Researcher: Which surface does this nanobody cover on its target, a plasmid stabilization protein from Alphaproteobacteria?

The target sequence is MTYTVIFSFEARMDLADLFDYLAEKAGEDFAQAYIRKIIDHCHRFDMFPRRGTLRDDIEPGLRLVGYRRRATIAFRVEEHTVTIARILYGGKSLGGPDDAEEDDDLL

The starting nanobody is EVQLVESGGGLVQPGGSLRLSCAASGRTFINYIYGWFRQAPGQEREFVALISQNGSYIDYSDSAKGRFTISRDNAKNTVYLQMNSLKPEDTGVYFCAARPRSGGSESYWGQGTQVTVSS

Computed backbone of the complex, before any changes:
Amino acid sequence: MTYTVIFSFEARMDLADLFDYLAEKAGEDFAQAYIRKIIDHCHRFDMFPRRGTLRDDIEPGLRLVGYRRRATIAFRVEEHTVTIARILYGGKSLGGPDDAEEDDDLL
Amino acid sequence: EVQLVESGGGLVQPGGSLRLSCAASGRTFINYIYGWFRQAPGQEREFVALISQNGSYIDYSDSAKGRFTISRDNAKNTVYLQMNSLKPEDTGVYFCAARPRSGGSESYWGQGTQVTVSS
Repeated sequence: MTYTVIFSFEARMDLADLFDYLAEKAGEDFAQAYIRKIIDHCHRFDMFPRRGTLRDDIEPGLRLVGYRRRATIAFRVEEHTVTIARILYGGKSLGGPDDAEEDDDLL
Repeated sequence: EVQLVESGGGLVQPGGSLRLSCAASGRTFINYIYGWFRQAPGQEREFVALISQNGSYIDYSDSAKGRFTISRDNAKNTVYLQMNSLKPEDTGVYFCAARPRSGGSESYWGQGTQVTVSS
């Protein structure tokens, strides 16, 4: 069975925040490539989406999975839909310091 | 801590154009990500467009791509949605939304402006 992957309002805003942060840190070409890759990764949840750590304690049905050691993808799986709820990067809502984390893809 | 007031809605014929404005009042207009959403009667709010805090990242829904343009003018504390080639399916209440970068889980919403596309 193949699921439809959609991005919530909050996840779209998280991606916009992440783009600006990465563009400022490492340039717009890097930011664009990173955002494209994480979006493509999320779209592969269309098959076998019941992965990651279930966090019903935060929200019913919420799942968390890591992305390249610096990001966390929060999502829910419903009958025909995977909803990407949040995309949280290292220092997420605080714009956290990149120097506290490592990511091979940042070079 | 931002108040949003939308304007520029109205009645327009199919194929016509409208420019929506979202005037932001408050201390930190430039620290926000802005988006436009719309809601037709009996429907849930639907994403239309967003623009990042520094303007470098812009995203559109599939239905908006190629017809709508979002922009921001930091000197006027205003976000715009230029809507071209309007269709009856674009009819609805258009809402401006704002979220602070890096700080908040809260989104601020305007009251909405009505757009009606009809012959």

Modeller: Mainly a helical face, whose exposed side chains include the hydrophobic F9, M13, A16 and F19, the basic R12, and the acidic D14, D17 and D20. The binder meets it with its CDR loops and part of its framework. All structures and outcomes here are computational predictions, with no experimental measurement behind them. Numbering runs sequentially along each chain, without an antibody scheme.

Researcher: Take N54T, Y57R and D59S in the binder's CDR2. N54 touches the target's D20 and makes a backbone hydrogen bond to it, Y57 lies against A16, F19 and I35, and D59 forms a salt bridge with R12. Would this variant outcompete the starting design?

Modeller: No, it is predicted to lose badly, and no reliable pose emerges. Putting a charge against a hydrophobic patch and removing a salt bridge could both hurt, but their effects cannot be separated.

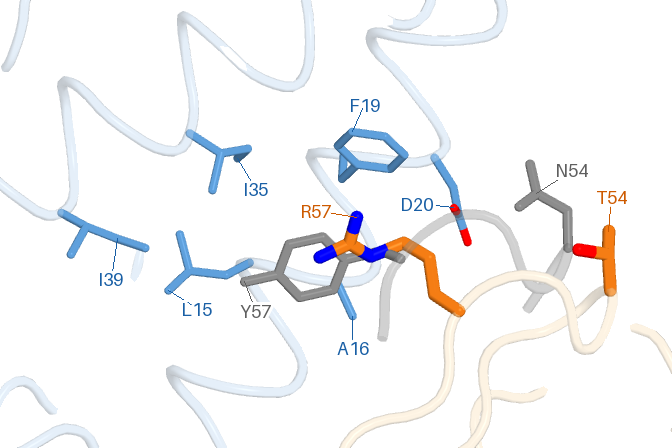
Binder replacements Y57R and N54T near target A16, F19, D20 and I35, with old side chains gray, new ones orange and target residues blue. In every panel, a dashed line is a polar contact in that particular model; only those that persist from model to model count as bonds in the text.

Researcher: Back on the starting design, S52 in CDR2 touches the target's A16 and hydrogen bonds to D20, while S102 in CDR3 only grazes D17 and K92. In which direction do S52V and S102V push binding?

Modeller: Sharply downward, in the prediction, with no dependable placement. Valine lacks the hydroxyl that S52 offers D20, which may explain it, though position 102 changes too.

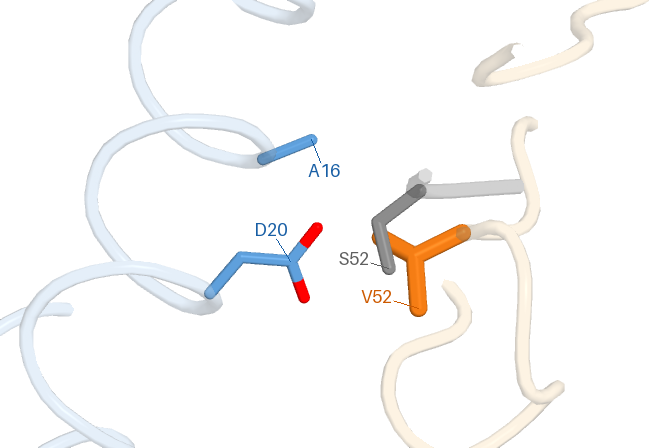
S52V beside target A16 and D20.

Researcher: What about S102Q with S107P, also in CDR3, where S107 just brushes the target's F9? Is that variant a weaker or stronger partner?

Modeller: Stronger, the prediction suggests, so it becomes the parent sequence. Q102 makes a backbone hydrogen bond to the target's D17, and both P107 and the binder's framework residue F47 now rest against F9. Proline may stiffen the loop while giving that ring a nonpolar neighbor, but either replacement could supply the gain.

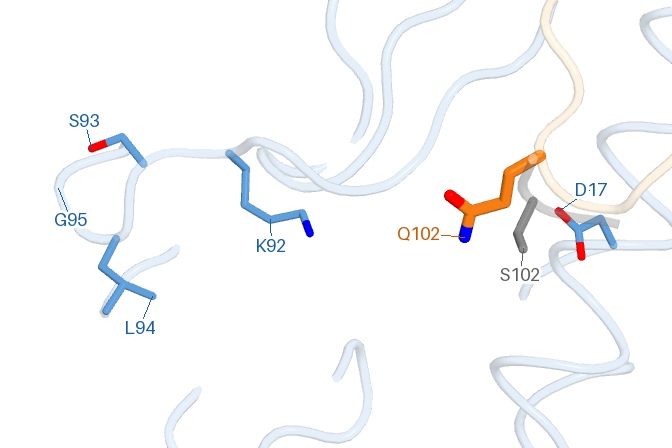
S102Q with target D17 and K92.

Researcher: Does the binder bind better with S52Y and Y57N? S52 still meets the target's A16 and D20, and Y57 covers A16, F19 and I35.

Modeller: No, it is expected to bind far worse, and its position is uncertain. Tyrosine probably crowds the serine's site, while asparagine is too small and polar to cover the hydrophobic patch.

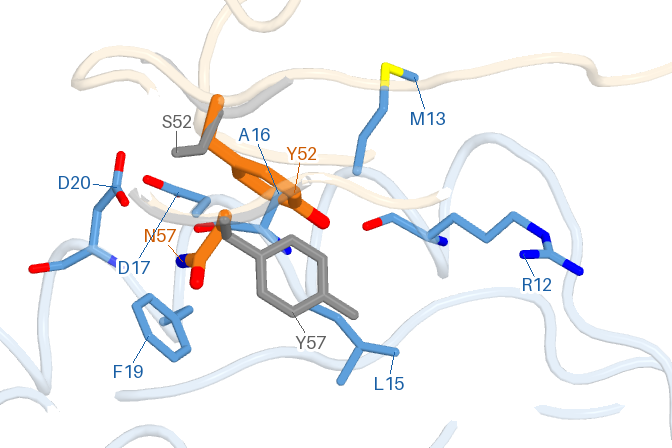
Y57N and S52Y laid onto the earlier design's pose, near target A16, F19 and D20.

Researcher: Y57R with P107S alters the residue over the target's A16, F19 and I35 and the one against F9. Would it outcompete the parent sequence?

Modeller: No, it is predicted to fall far behind, without a credible pose. The starting design docks with serine at 107, so suspicion falls mainly on arginine at 57, whose charge is a poor match for that patch.

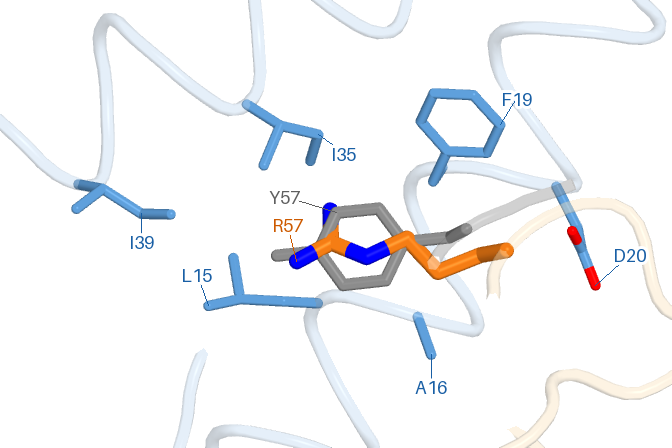
Y57R near target A16, F19 and I35.

Researcher: L50 in CDR2 leans on the target's R12 and M13. Which way does binding move with L50V plus Y57I, over the F19 patch?

Modeller: Steeply downward, as modelled, with no settled arrangement. Both new residues are hydrophobic, so that property alone seems insufficient. These shorter, branched side chains may fail to reach the target.

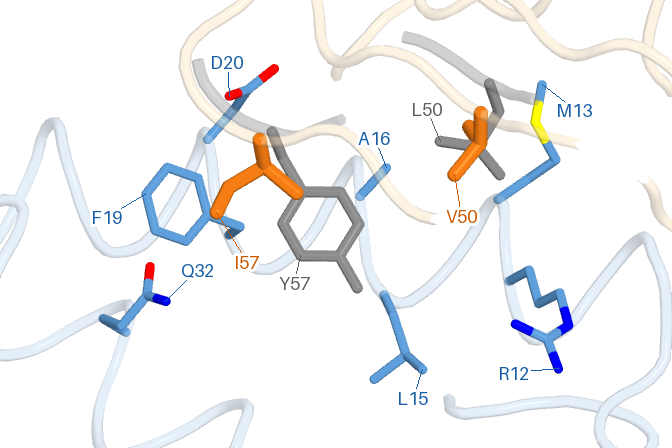
Y57I and L50V near target R12, M13, A16 and F19.

Researcher: Consider S52W and Q102R, at the residues hydrogen bonding to the target's D20 and D17, respectively. Weaker or stronger?

Modeller: Much weaker, by prediction, and the complex is poorly defined. Arginine might suit the acidic neighborhood, but tryptophan probably cannot fit where serine sits against the helix.

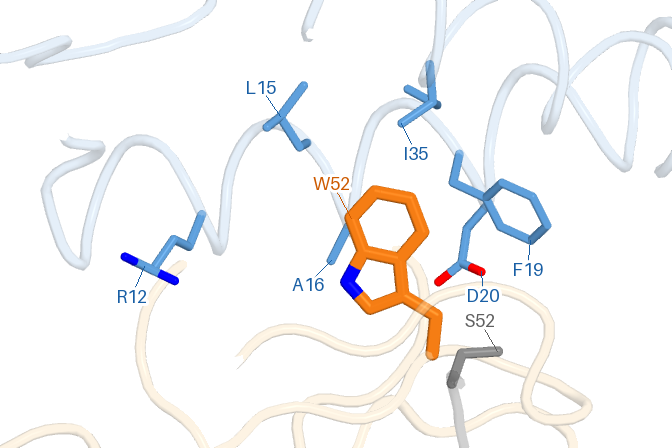
S52W near target A16, F19 and D20.

Researcher: Is binding better with S56H, Y57I and D59E in CDR2? S56 touches the target's F19, Y57 covers A16, F19 and I35, and D59 pairs with R12.

Modeller: No, predicted binding is far worse, with no trustworthy pose. Glutamate preserves the charge but changes its reach, and histidine adds bulk. Losing the ring at 57 is a recurring suspect, though it is not isolated here.

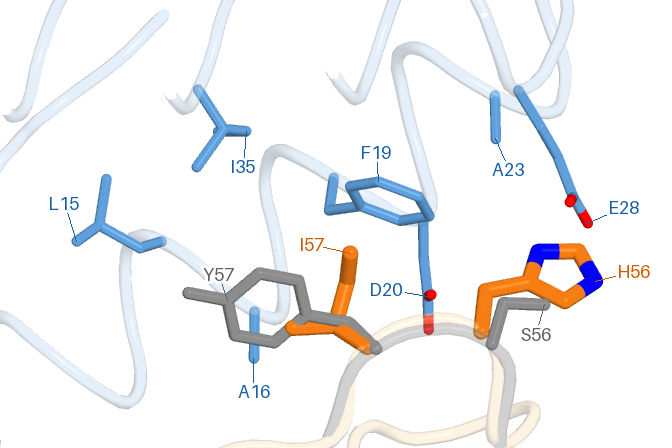
Y57I and S56H laid onto the earlier design's pose, near target F19, E28 and I35.

Researcher: Would L50Y with S52D outcompete the parent sequence? The leucine contacts the target's R12 and M13, and the serine contacts A16 and D20.

Modeller: No, it is expected to lose by a wide margin, and it finds no convincing position. Aspartate would put a negative charge beside the target's D20, and tyrosine may be too bulky at 50.

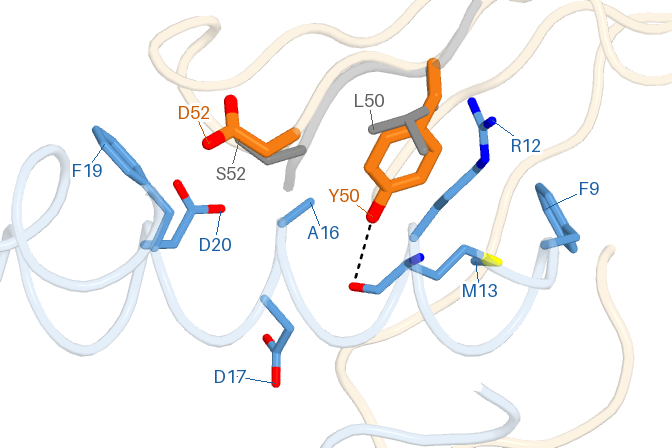
L50Y and S52D near target R12, M13, A16 and D20.

Researcher: I33 in CDR1 touches the target's M13 and D17, and Q102 has its backbone hydrogen bond to D17. Where do I33V and Q102F push binding?

Modeller: Upward, in the prediction, and this variant becomes the parent sequence. V33 keeps M13 but lets go of D17. F102 retains the backbone bond and settles against the target's D17 and Y21. The added aromatic contact is a plausible reason, although the smaller valine may also help.

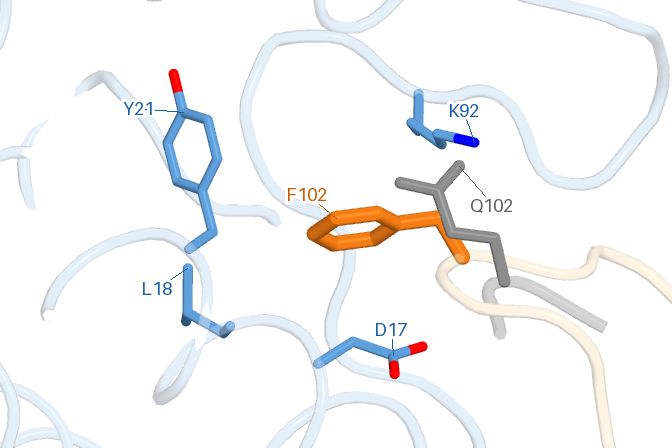
Q102F with target D17, L18 and Y21.

Researcher: Y57 lies over the target's A16, F19 and I35, and P107 now touches F9 and M13. Do Y57W and P107L make a weaker or stronger partner?

Modeller: Apparently neither: predicted binding is about level, so the parent sequence stays. Both new residues keep those contacts. Elsewhere in the binder, N54 gains a hydrogen bond to the target's D20, and A97 loses touch with F9. I infer that another large aromatic can serve at 57, and another nonpolar residue at 107.

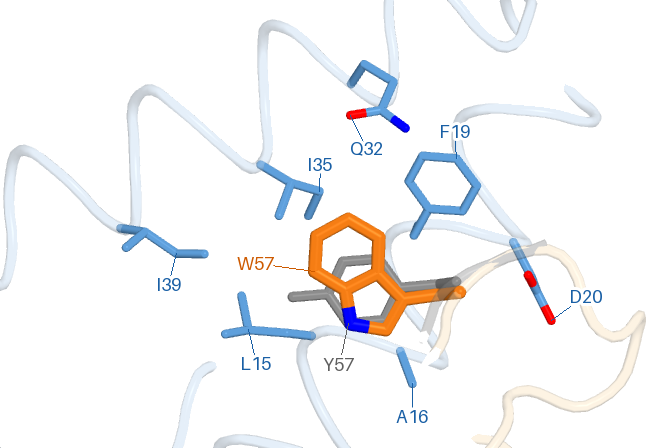
Y57W near target A16, F19 and I35.

Researcher: R101 in CDR3 touches the target's D17 and forms a salt bridge with E24, while S52 meets A16 and D20. Does the binder do better with S52H and R101N?

Modeller: No, far worse, as computed, with no clear pose. Asparagine gives up the charge pairing, and histidine may crowd the helix. Even a side chain capable of hydrogen bonding may be unable to stand in for the small serine.

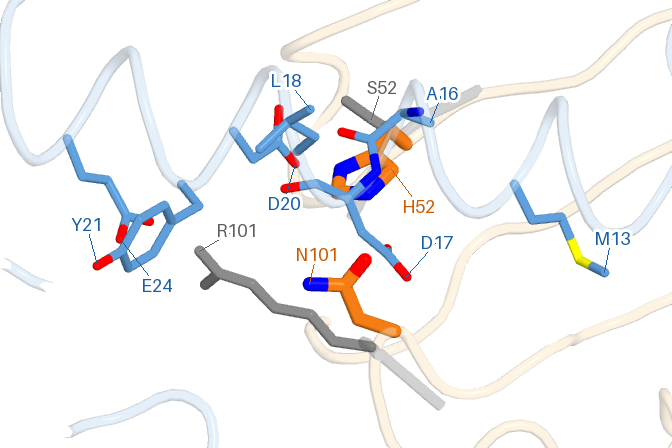
S52H and R101N laid onto the earlier design's pose, near target D17, D20 and E24.

Researcher: L50 now rests on the target's R12, and P107 on F9 and M13. Would L50F with P107D beat the parent sequence?

Modeller: No, it is predicted to trail far behind, with its placement unresolved. Phenylalanine may not fit the leucine's space, and aspartate brings a charge to a nonpolar contact. Either could be responsible.

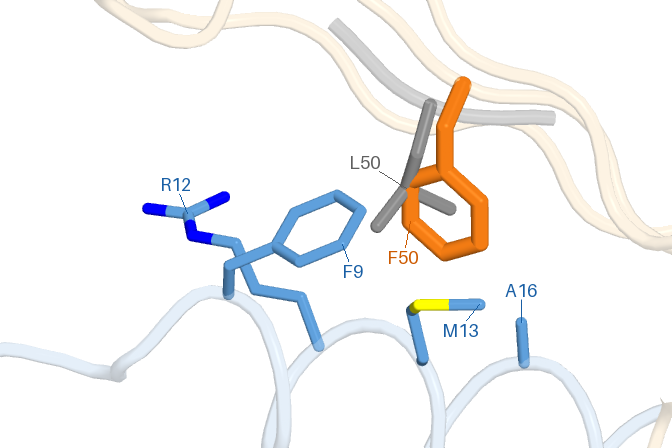
L50F near target F9, R12 and M13.

Researcher: V33 touches the target's M13, and F102 lies against D17 and Y21, with a backbone bond to D17. In which direction do V33F and F102N move binding?

Modeller: Far downward, in the prediction. F33 reaches the target's M13, A16 and D17, and the binder's S56 gains a hydrogen bond to D20, but N102 has no lasting contact. The additions apparently cannot offset the loss at 102, or the larger residue at 33 is itself a strain.

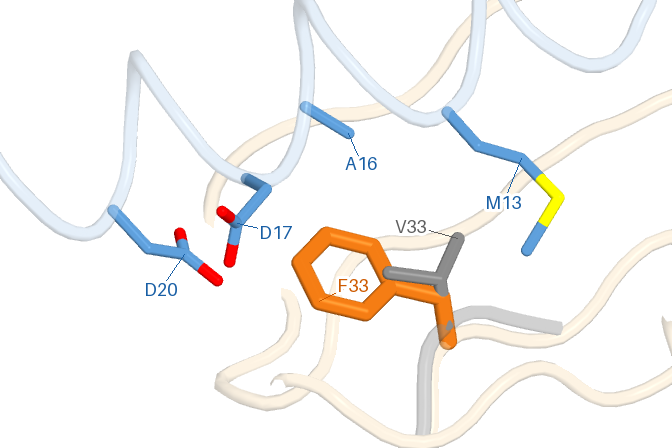
V33F near target M13, A16 and D17.

Researcher: In CDR3, R99 touches the target's M13 and forms salt bridges with D14 and D17, though it sits near the like-charged R86. R101 contacts D17 and E24, and F102 contacts D17 and Y21. Is a variant with R99P, R101Y and F102S weaker or stronger?

Modeller: Weaker, according to the prediction. P99 keeps M13 and the binder's V33 picks up A16, but Y101 and S102 hold nothing steadily. Losing the salt bridges and the aromatic contact probably outweighs any relief from repulsion by R86.

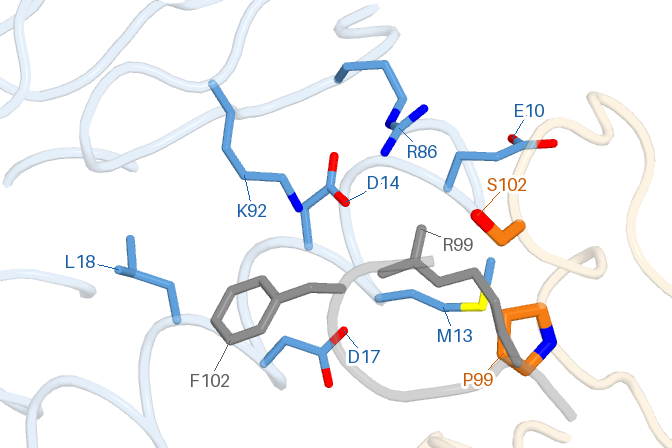
R99P and F102S near target M13, D14, D17 and R86.

Researcher: In CDR2, Q53 and N54 make backbone hydrogen bonds to the target's D20, which N54 also leans on, and S56 touches F19. Is binding better with Q53T, N54S and S56K?

Modeller: Yes, it is predicted to be better, and these replacements are kept. The backbone bonds remain, S54 adds a side-chain hydrogen bond to D20, and K56 trades the F19 contact for a salt bridge with the target's E28. A hydroxyl and a positive charge both suit this acidic edge, though no single replacement can take the credit.

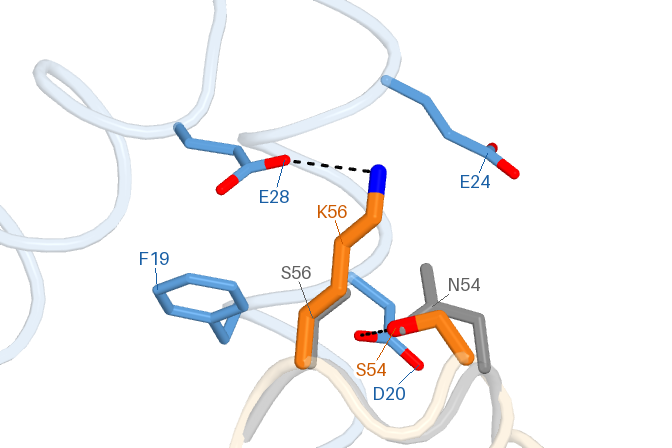
S56K and N54S near target F19, D20 and E28.

Researcher: Which design is best overall?

Modeller: That last variant, which differs from the start by I33V, Q53T, N54S, S56K, S102F and S107P. It has a confidently modelled interface and is predicted to bind far better than the starting design.

Its sequence is EVQLVESGGGLVQPGGSLRLSCAASGRTFINYVYGWFRQAPGQEREFVALISTSGKYIDYSDSAKGRFTISRDNAKNTVYLQMNSLKPEDTGVYFCAARPRFGGSEPYWGQGTQVTVSS

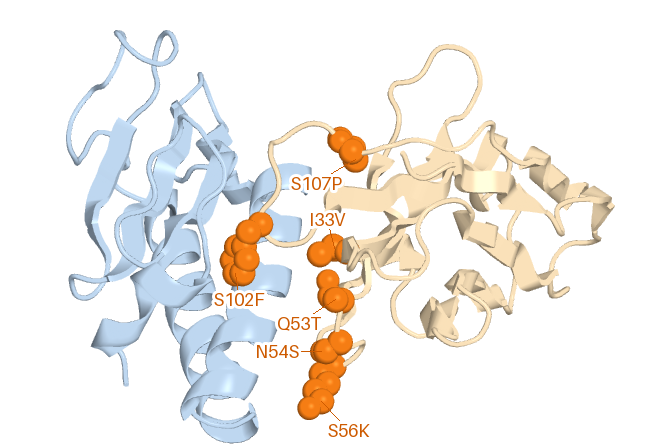
The whole final complex, with the target pale blue, the binder pale orange and side chains that differ from the start as orange spheres.

Researcher: What does this target want from a binder?

Modeller: The predictions favor nonpolar cover along the helix, with matched polar partners around it. The binder's F37, F47, A97 and P107 gather around the target's F9, while V33 and L50 meet M13. A large aromatic at binder position 57 covers the target's A16, F19 and I35, and phenylalanine at 102 reaches Y21.

For the target's D20, they favor a small serine at binder position 52, backbone bonds from 53 and 54, and a hydroxyl at 54. Charges pair binder R99 with target D14 and D17, R101 with E24, K56 with E28, and D59 with R12.

They argue against bulk or negative charge at binder position 52, nonaromatic residues at 57, departures from leucine at 50, and stripping CDR3 of its arginines and phenylalanine. Because every variant combines replacements, each of these preferences remains an inference.